# Mutating a nanobody against a hoverfly lipid-transfer protein-like target

The target was non-specific lipid-transfer protein-like 1 from hoverflies of the tribe Syrphini, possibly a single domain of it. The site spanned a helical face, neighbouring strands and nearby loops.

Target sequence: MNSQVIIEKIMEKMQAVDPAERTIFVIYQFHFTKADGTPSKSFVFDLKDLKIYEGTTDKADGEVTIIDEDFYALVSKKMSLDEYIASGKAKMSGNVSDLKKLVEKYHI

Starting nanobody (VHH): EVQLVESGGGLVQAGGSLGLSCSASGLRLISILMGWYRQAPGKQREFVARIKFSGTTEYADTVKGRFTISRDNAKNTVYLQMNSLKPEDTAVYYCSSLYLRGLEYWGQGTLVTVSS

Predicted complex (target, then binder):
């Protein structure tokens, strides 16, 4: 599944959440790679202001690099994030617990 | 502040073609939905075309097969290619962009005049 289609579905989920029930207020940096490590696109998920954009930021509270083929399985909870991290397939820095909360809140 | 700027309007003969573009300046945000609307003198503003971030499109029946909407997500720009233009297509064309949290912005409009 194309990462843009997946991000569109996540945005639809975010729009459906009652503003009064928001619980996640962090900025998270995503980097996508192909399976061979070749860089693809990067996106910033700004959950403080509920904004998403392509590119990078130096203001992220956490950062993760994910193989683009695994993105759907991770955000749909078909694949365990804990197992993905433990396998060494993810490159991560900053607050990992916020990533888990983000997936739990906005999974598709 | 976000500004949507339309360009490409002008005078064109019936049967001709014209391309419109609309760029969001001052923002890097991914727009969920971008679109074009038009308003002829003395008439209500009407939907023309819209396109989702994924590239999914929708068209008004009156323009299907003649108009093509596209977007460049890296440039936050939406385009409207108008072919086989008719005098009835004469209107001010407005672009719109919808963001998360229901934020919606409109451009100032660009005039398209189709002469018979």

On the target, the helical face ran from Gln4 to Gln15, the strands supplied Phe43 and Leu50 through Glu54, and loops added Arg22, Asp49, Gly55 and Thr56. Numbering is sequential along each chain and follows no antibody scheme. None of these binders was made or assayed; all structures and binding effects are predictions.

## R101E

Binder Arg101, in CDR3, touched target Leu50 and hydrogen-bonded to the Asp49 backbone, but lay near the like-charged Arg22. With glutamate here, predicted binding was essentially unchanged, and the starting design was retained. Glu101 kept the Leu50 contact and formed a salt bridge with Arg22, a gain perhaps cancelled by losing the hydrogen bond.

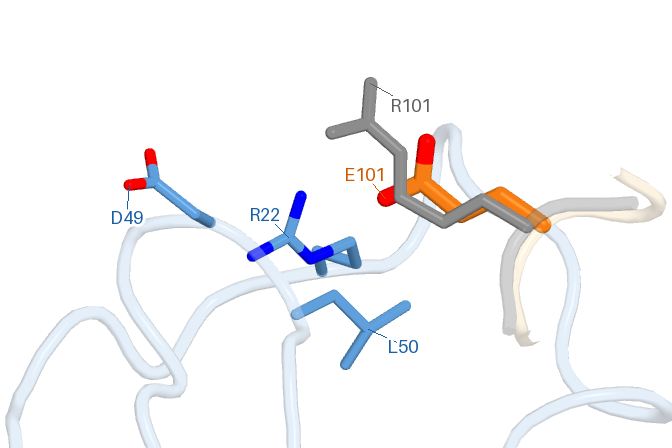
R101E beside target Arg22, Asp49 and Leu50, with the old side chain gray, the new one orange and target residues blue. The close-ups each come from a single predicted structure, whose polar contacts are dashed; the text follows the consensus of the predictions, so the two can differ.

## S31A/I32P/F53W

In the binder's CDR1, Ser31 had no consistent partner and Ile32 rested against target Met11 and Gln15. Phe53, in CDR2, contacted target Gln4, Ile7, Glu8 and Met11. Computed binding went down sharply for the triple mutant. It could not be placed reliably on the target, and the mutations' separate effects were unresolved.

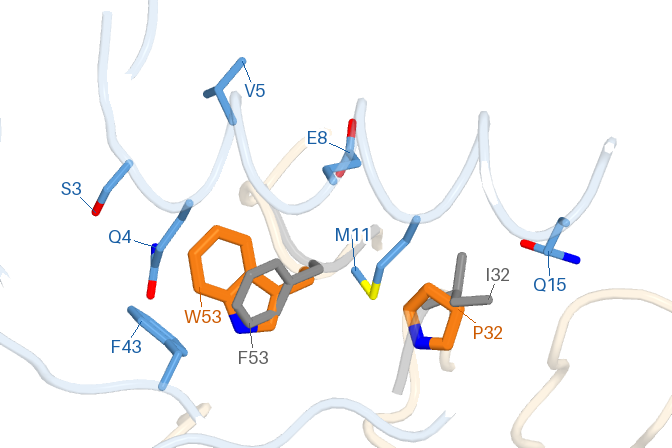
F53W and I32P laid onto the earlier design's pose, near target Gln4, Glu8, Met11, Gln15 and Phe43.

## K52H

Lys52 of CDR2 lay against target Glu8 and formed a salt bridge with Glu12. The histidine mutant was expected to be a much weaker binder. No dependable binding arrangement emerged. Histidine, shorter and mostly neutral, probably could not replace a long cation beside these acidic residues.

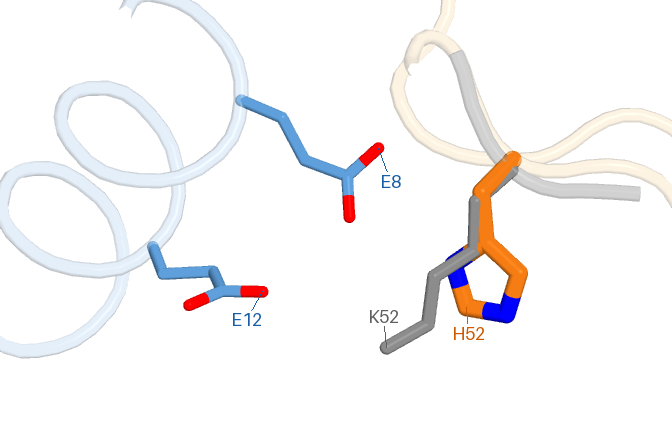
K52H with target Glu8 and Glu12.

## R101Y

Tyrosine replaced binder Arg101, which had contacted target Leu50 and the Asp49 backbone. Predicted binding was reduced. Tyr101 hydrogen-bonded to the target's Met14 backbone and touched Met14, Gln15, Pro19, Arg22 and Leu50. However, binder Phe53 lost target Met11 and binder Leu100 lost target Leu50, suggesting that accommodating the ring disturbed more valuable packing.

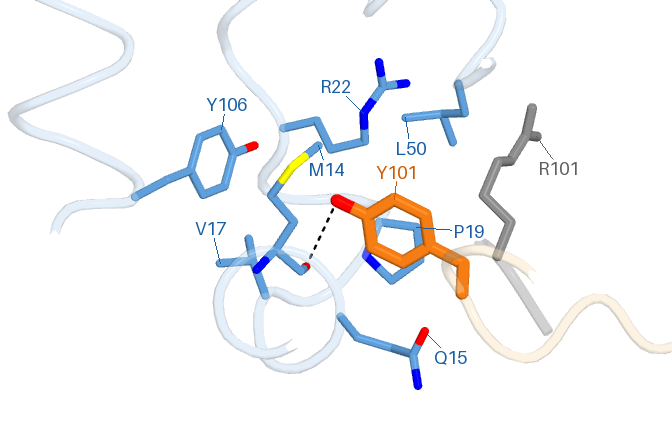
R101Y among target Met14, Gln15, Pro19, Arg22 and Leu50.

## L100W

Leu100 of CDR3 nestled among target Met11, Met14, Gln15, Leu50 and Ile52. On mutation to tryptophan, computed binding fell steeply. The mutant's position was uncertain; the indole was probably too large for this mostly hydrophobic space between helix and strand.

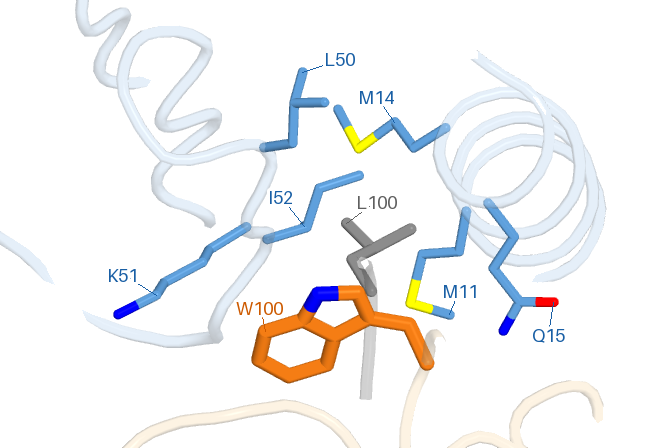
L100W with target Met11, Met14, Gln15, Leu50 and Ile52.

## R28I

Arg28 of CDR1 lay along target Tyr53 and hydrogen-bonded to the Thr56 backbone. Isoleucine reduced predicted binding. It only grazed target Tyr53 and Glu54, and although binder Leu29 picked up Tyr53, binder Arg101 lost its bond to target Asp49. A short, branched hydrocarbon apparently could not substitute for arginine's reach and hydrogen bonding.

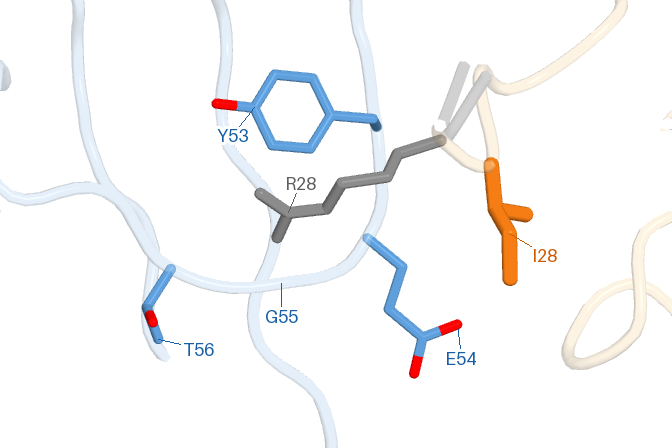
R28I beside target Tyr53, Glu54, Gly55 and Thr56.

## R28W/I30Y/K52R

Binder Ile30 sat against target Met11, Phe43, Ile52 and Tyr53, with a main-chain hydrogen bond to Ile52. It was mutated along with binder Arg28, the partner of Tyr53 and Thr56, and binder Lys52, the partner of Glu8 and Glu12. Predicted binding was greatly reduced. No reliable complex was obtained. Crowding by Tyr30 was plausible, but no mutant isolated it.

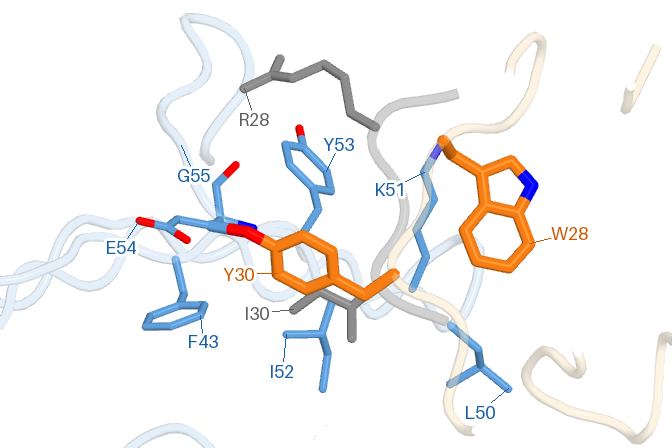
I30Y and R28W near target Phe43 and Leu50 through Gly55.

## S54R

Ser54 of CDR2 touched target Val5 and Glu8, hydrogen-bonding to the latter through both backbone and side chain. Arginine sent computed binding far down. The model offered no trustworthy placement. Although a cation might seem suited to Glu8, there was probably too little room so close to the helix.

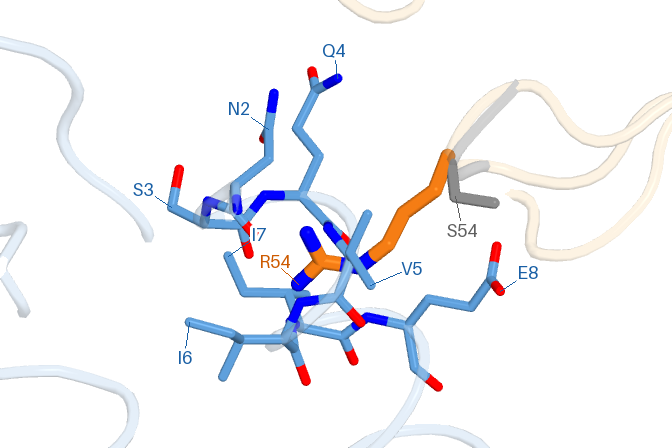
S54R laid onto the earlier design's pose, with target Asn2 through Glu8.

## L29E/K52R/L100A

Binder Leu29 touched target Lys51, binder Lys52 met Glu8 and Glu12, and binder Leu100 occupied the patch around Met11, Met14 and Leu50. Predicted binding stayed about the same, so these mutations were not kept.

Glu29 still touched target Lys51, Arg52 formed salt bridges with both glutamates, and Ala100 only brushed its patch. Binder Arg28 gained a bond to the target's Glu54 backbone, while framework Asn73 lost one to target Gln4. Better charge pairing may have offset the lost packing.

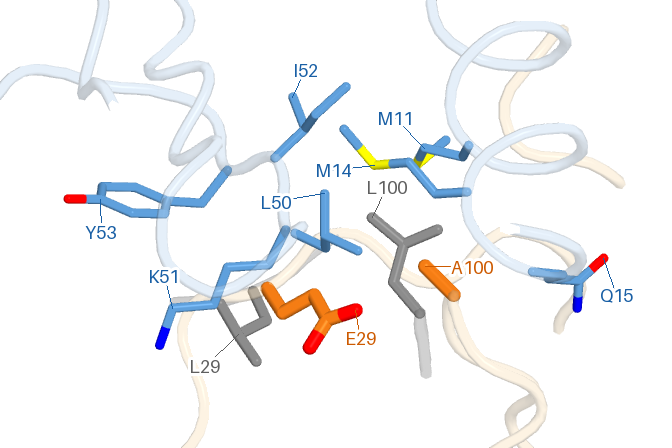
L100A and L29E with target Met11, Met14, Gln15, Leu50 and Lys51.

## I32P

Proline alone replaced binder Ile32, which had contacted target Met11 and Gln15. A much weaker binder was predicted, with no well-defined docking position. Proline lacks a backbone NH and restricts the chain, so it may have distorted CDR1. This mutation could have sufficed to explain the S31A/I32P/F53W result.

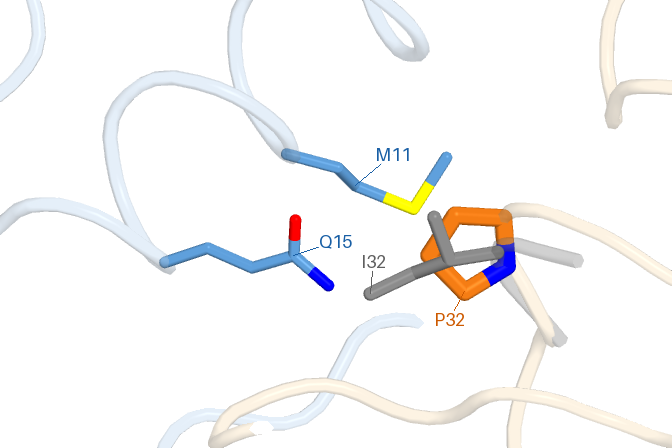
I32P beside target Met11 and Gln15.

## I32T

The same binder isoleucine, against target Met11 and Gln15, became threonine. Computed binding went down, and the complex was again too uncertain to yield contacts. Threonine keeps the branching but is smaller and polar, suggesting that hydrophobic cover of Met11 mattered.

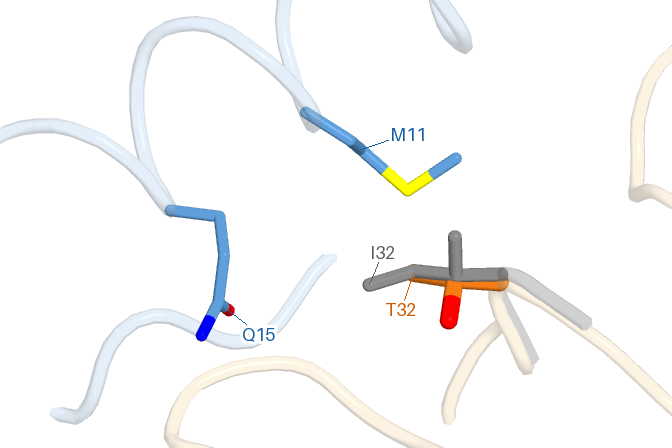
I32T beside target Met11 and Gln15.

## G102N

Gly102 of CDR3 made no lasting contact with the target. With asparagine, predicted binding was improved, and this mutant became the best design so far. Asn102 hydrogen-bonded to target Gln15 through both side chain and backbone, and the backbone of binder Tyr99 also gained a bond to Gln15. The benefit likely came from satisfying this amide without sacrificing existing packing.

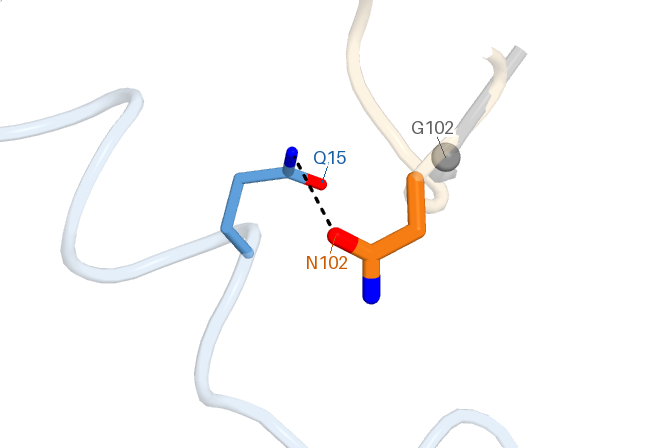
G102N with target Gln15.

## R28E

With G102N carried forward, glutamate replaced binder Arg28, the partner of target Tyr53 and Thr56. The mutant was expected to be a weaker binder. Glu28 hardly reached Tyr53 and made no bond to Thr56, presumably because a carboxylate cannot donate one as arginine does. A new contact between binder Phe53 and target Glu8 did not compensate.

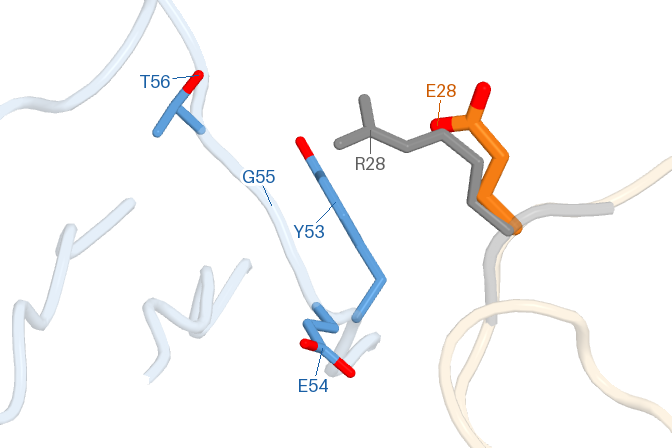
R28E near target Tyr53 through Thr56.

## R28S

Serine was next substituted for binder Arg28, shortening the side chain that had spanned target Tyr53 and Thr56. Computed binding dropped far below that of the best design so far. Ser28 scarcely met Tyr53. Binder Phe53 gained target Glu8, but binder Tyr99 lost its bond to target Gln15, hinting that loosening CDR1 also unsettled CDR3.

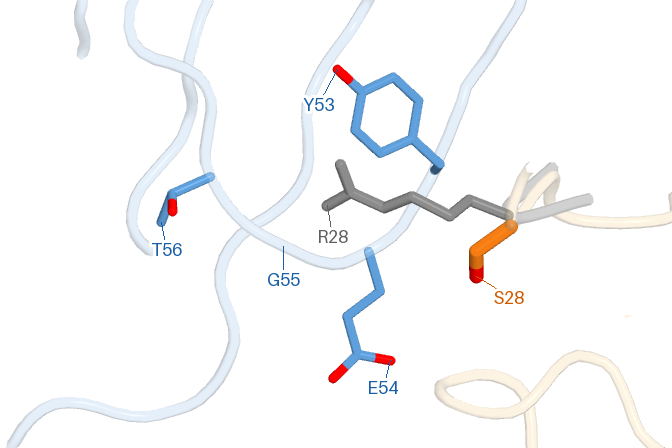
R28S near target Tyr53 through Thr56.

## I30L/S54Y/N102Q

Binder Ile30 had met target Met11, Phe43, Ile52 and Tyr53, while binder Ser54 and Asn102 had hydrogen-bonded to Glu8 and Gln15, respectively. Mutating all three greatly reduced predicted binding.

The nanobody shifted. Leu30 kept the old contacts and added target Gln4 and Ile7, but Tyr54 touched Val5 and Lys9 without holding Glu8, and Gln102 only skimmed Gln15. Binder Phe53 lost target Ile7, Glu8 and Met11. Bulky Tyr54 may have displaced CDR2, though its effect was not isolated.

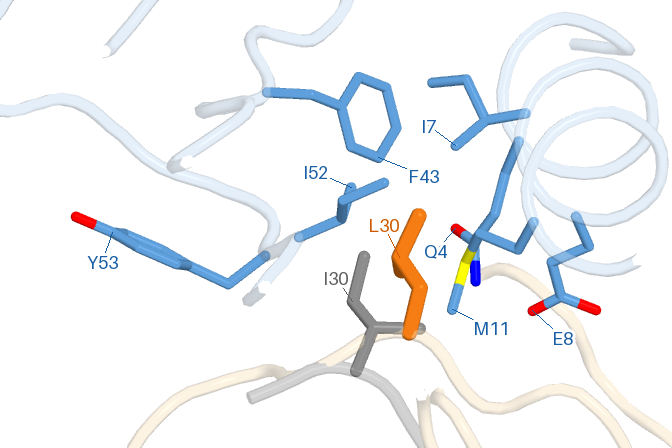
I30L among target Gln4, Ile7, Met11, Phe43, Ile52 and Tyr53.

## L29P/F53W/S54A

In the best design so far, binder Leu29 touched target Lys51; binder Phe53 met Gln4, Ile7, Glu8, Met11 and Phe43; and binder Ser54 met Val5 and Glu8. Computed binding went up greatly, and all three mutations were carried forward.

Pro29 retained the Lys51 contact. Trp53 kept phenylalanine's partners, added packing against target Glu8 and bonded to Gln4 through its own backbone. Ala54 gave up the hydroxyl bond to Glu8, kept the backbone one and also reached Gln4. The larger ring may have filled the site better while proline stiffened CDR1, but no single mutation could be credited.

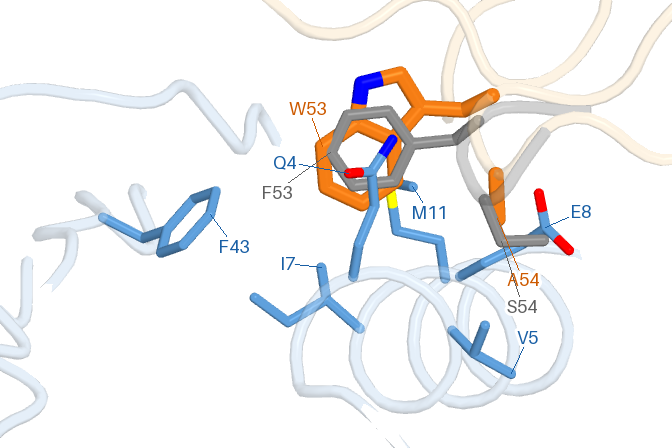
F53W and S54A with target Gln4, Val5, Ile7, Glu8, Met11 and Phe43.

## I30E

Glutamate replaced binder Ile30, which lay among target Met11, Phe43, Ile52 and Tyr53. The result was expected to be a far weaker binder. Glu30 retained only Tyr53, the main-chain bond to Ile52 disappeared, and binder Arg28 lost its bond to target Thr56. Burying a charge in this hydrophobic patch was probably too costly.

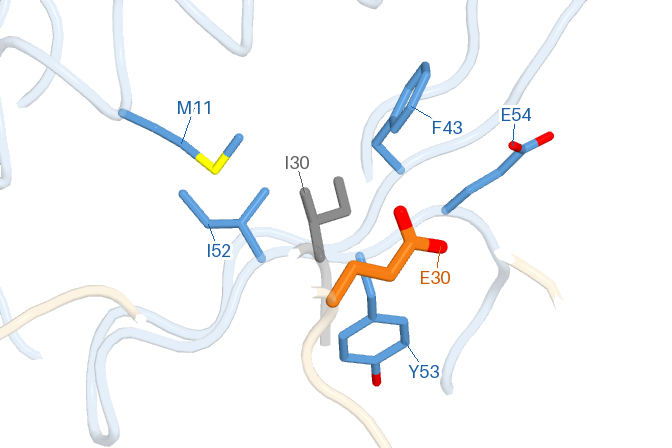
I30E with target Met11, Phe43, Ile52 and Tyr53.

## R28Y

Binder Arg28, still engaging target Tyr53 and Thr56, became tyrosine. Predicted binding was sharply reduced. The nanobody moved, and Tyr28 hydrogen-bonded to the backbones of target Lys48 and Asp49. Other CDR1 contacts formed, but binder Ile30 lost target Phe43, Tyr53 and its bond to Ile52. The new arrangement seemed a poor exchange for the original strand contacts.

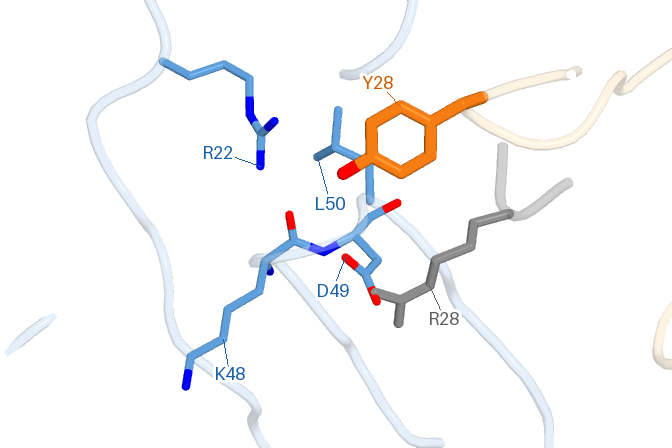
R28Y with the old binder laid onto the new pose, near target Arg22, Lys48, Asp49 and Leu50.

## The final design: L29P/F53W/S54A/G102N

The best design overall carried L29P/F53W/S54A/G102N. Its interface was modelled with confidence, and it was expected to be a much stronger binder than the starting nanobody.

Final sequence: EVQLVESGGGLVQAGGSLGLSCSASGLRPISILMGWYRQAPGKQREFVARIKWAGTTEYADTVKGRFTISRDNAKNTVYLQMNSLKPEDTAVYYCSSLYLRNLEYWGQGTLVTVSS

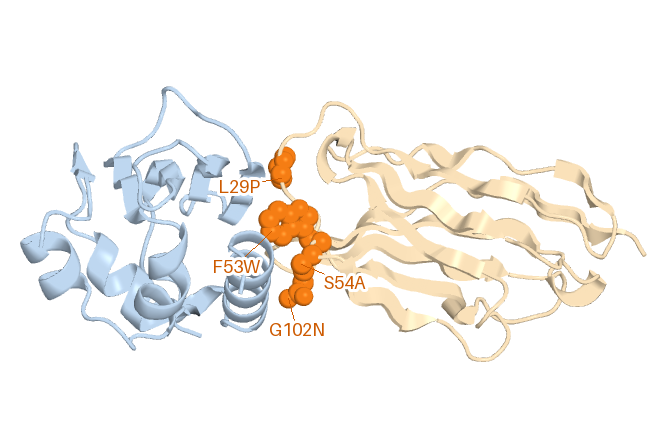
The whole final complex, with the target pale blue, the binder pale orange and side chains that differ from the start as orange spheres.

## What this target wants from a binder

The predictions favored hydrophobic side chains around target Met11: binder Ile30, Ile32, Trp53 and Leu100, with Ile30 also bonding to the strand backbone. Tryptophan at 53 was favored as part of a set with Pro29 and the small Ala54. Alanine at 100 was tolerated alongside L29E/K52R.

Around that core, they favored binder Arg28 reaching target Tyr53 and Thr56, a long cation at binder position 52 facing Glu8 and Glu12, and binder Asn102 engaging Gln15. Binder position 101 accepted either charge.

They argued against replacing binder Arg28, and against glutamate at 30, proline or threonine at 32, histidine at 52, bulky residues at 54, tryptophan at 100 and tyrosine at 101. New contacts accompanied better predicted binding only when the hydrophobic core stayed in place.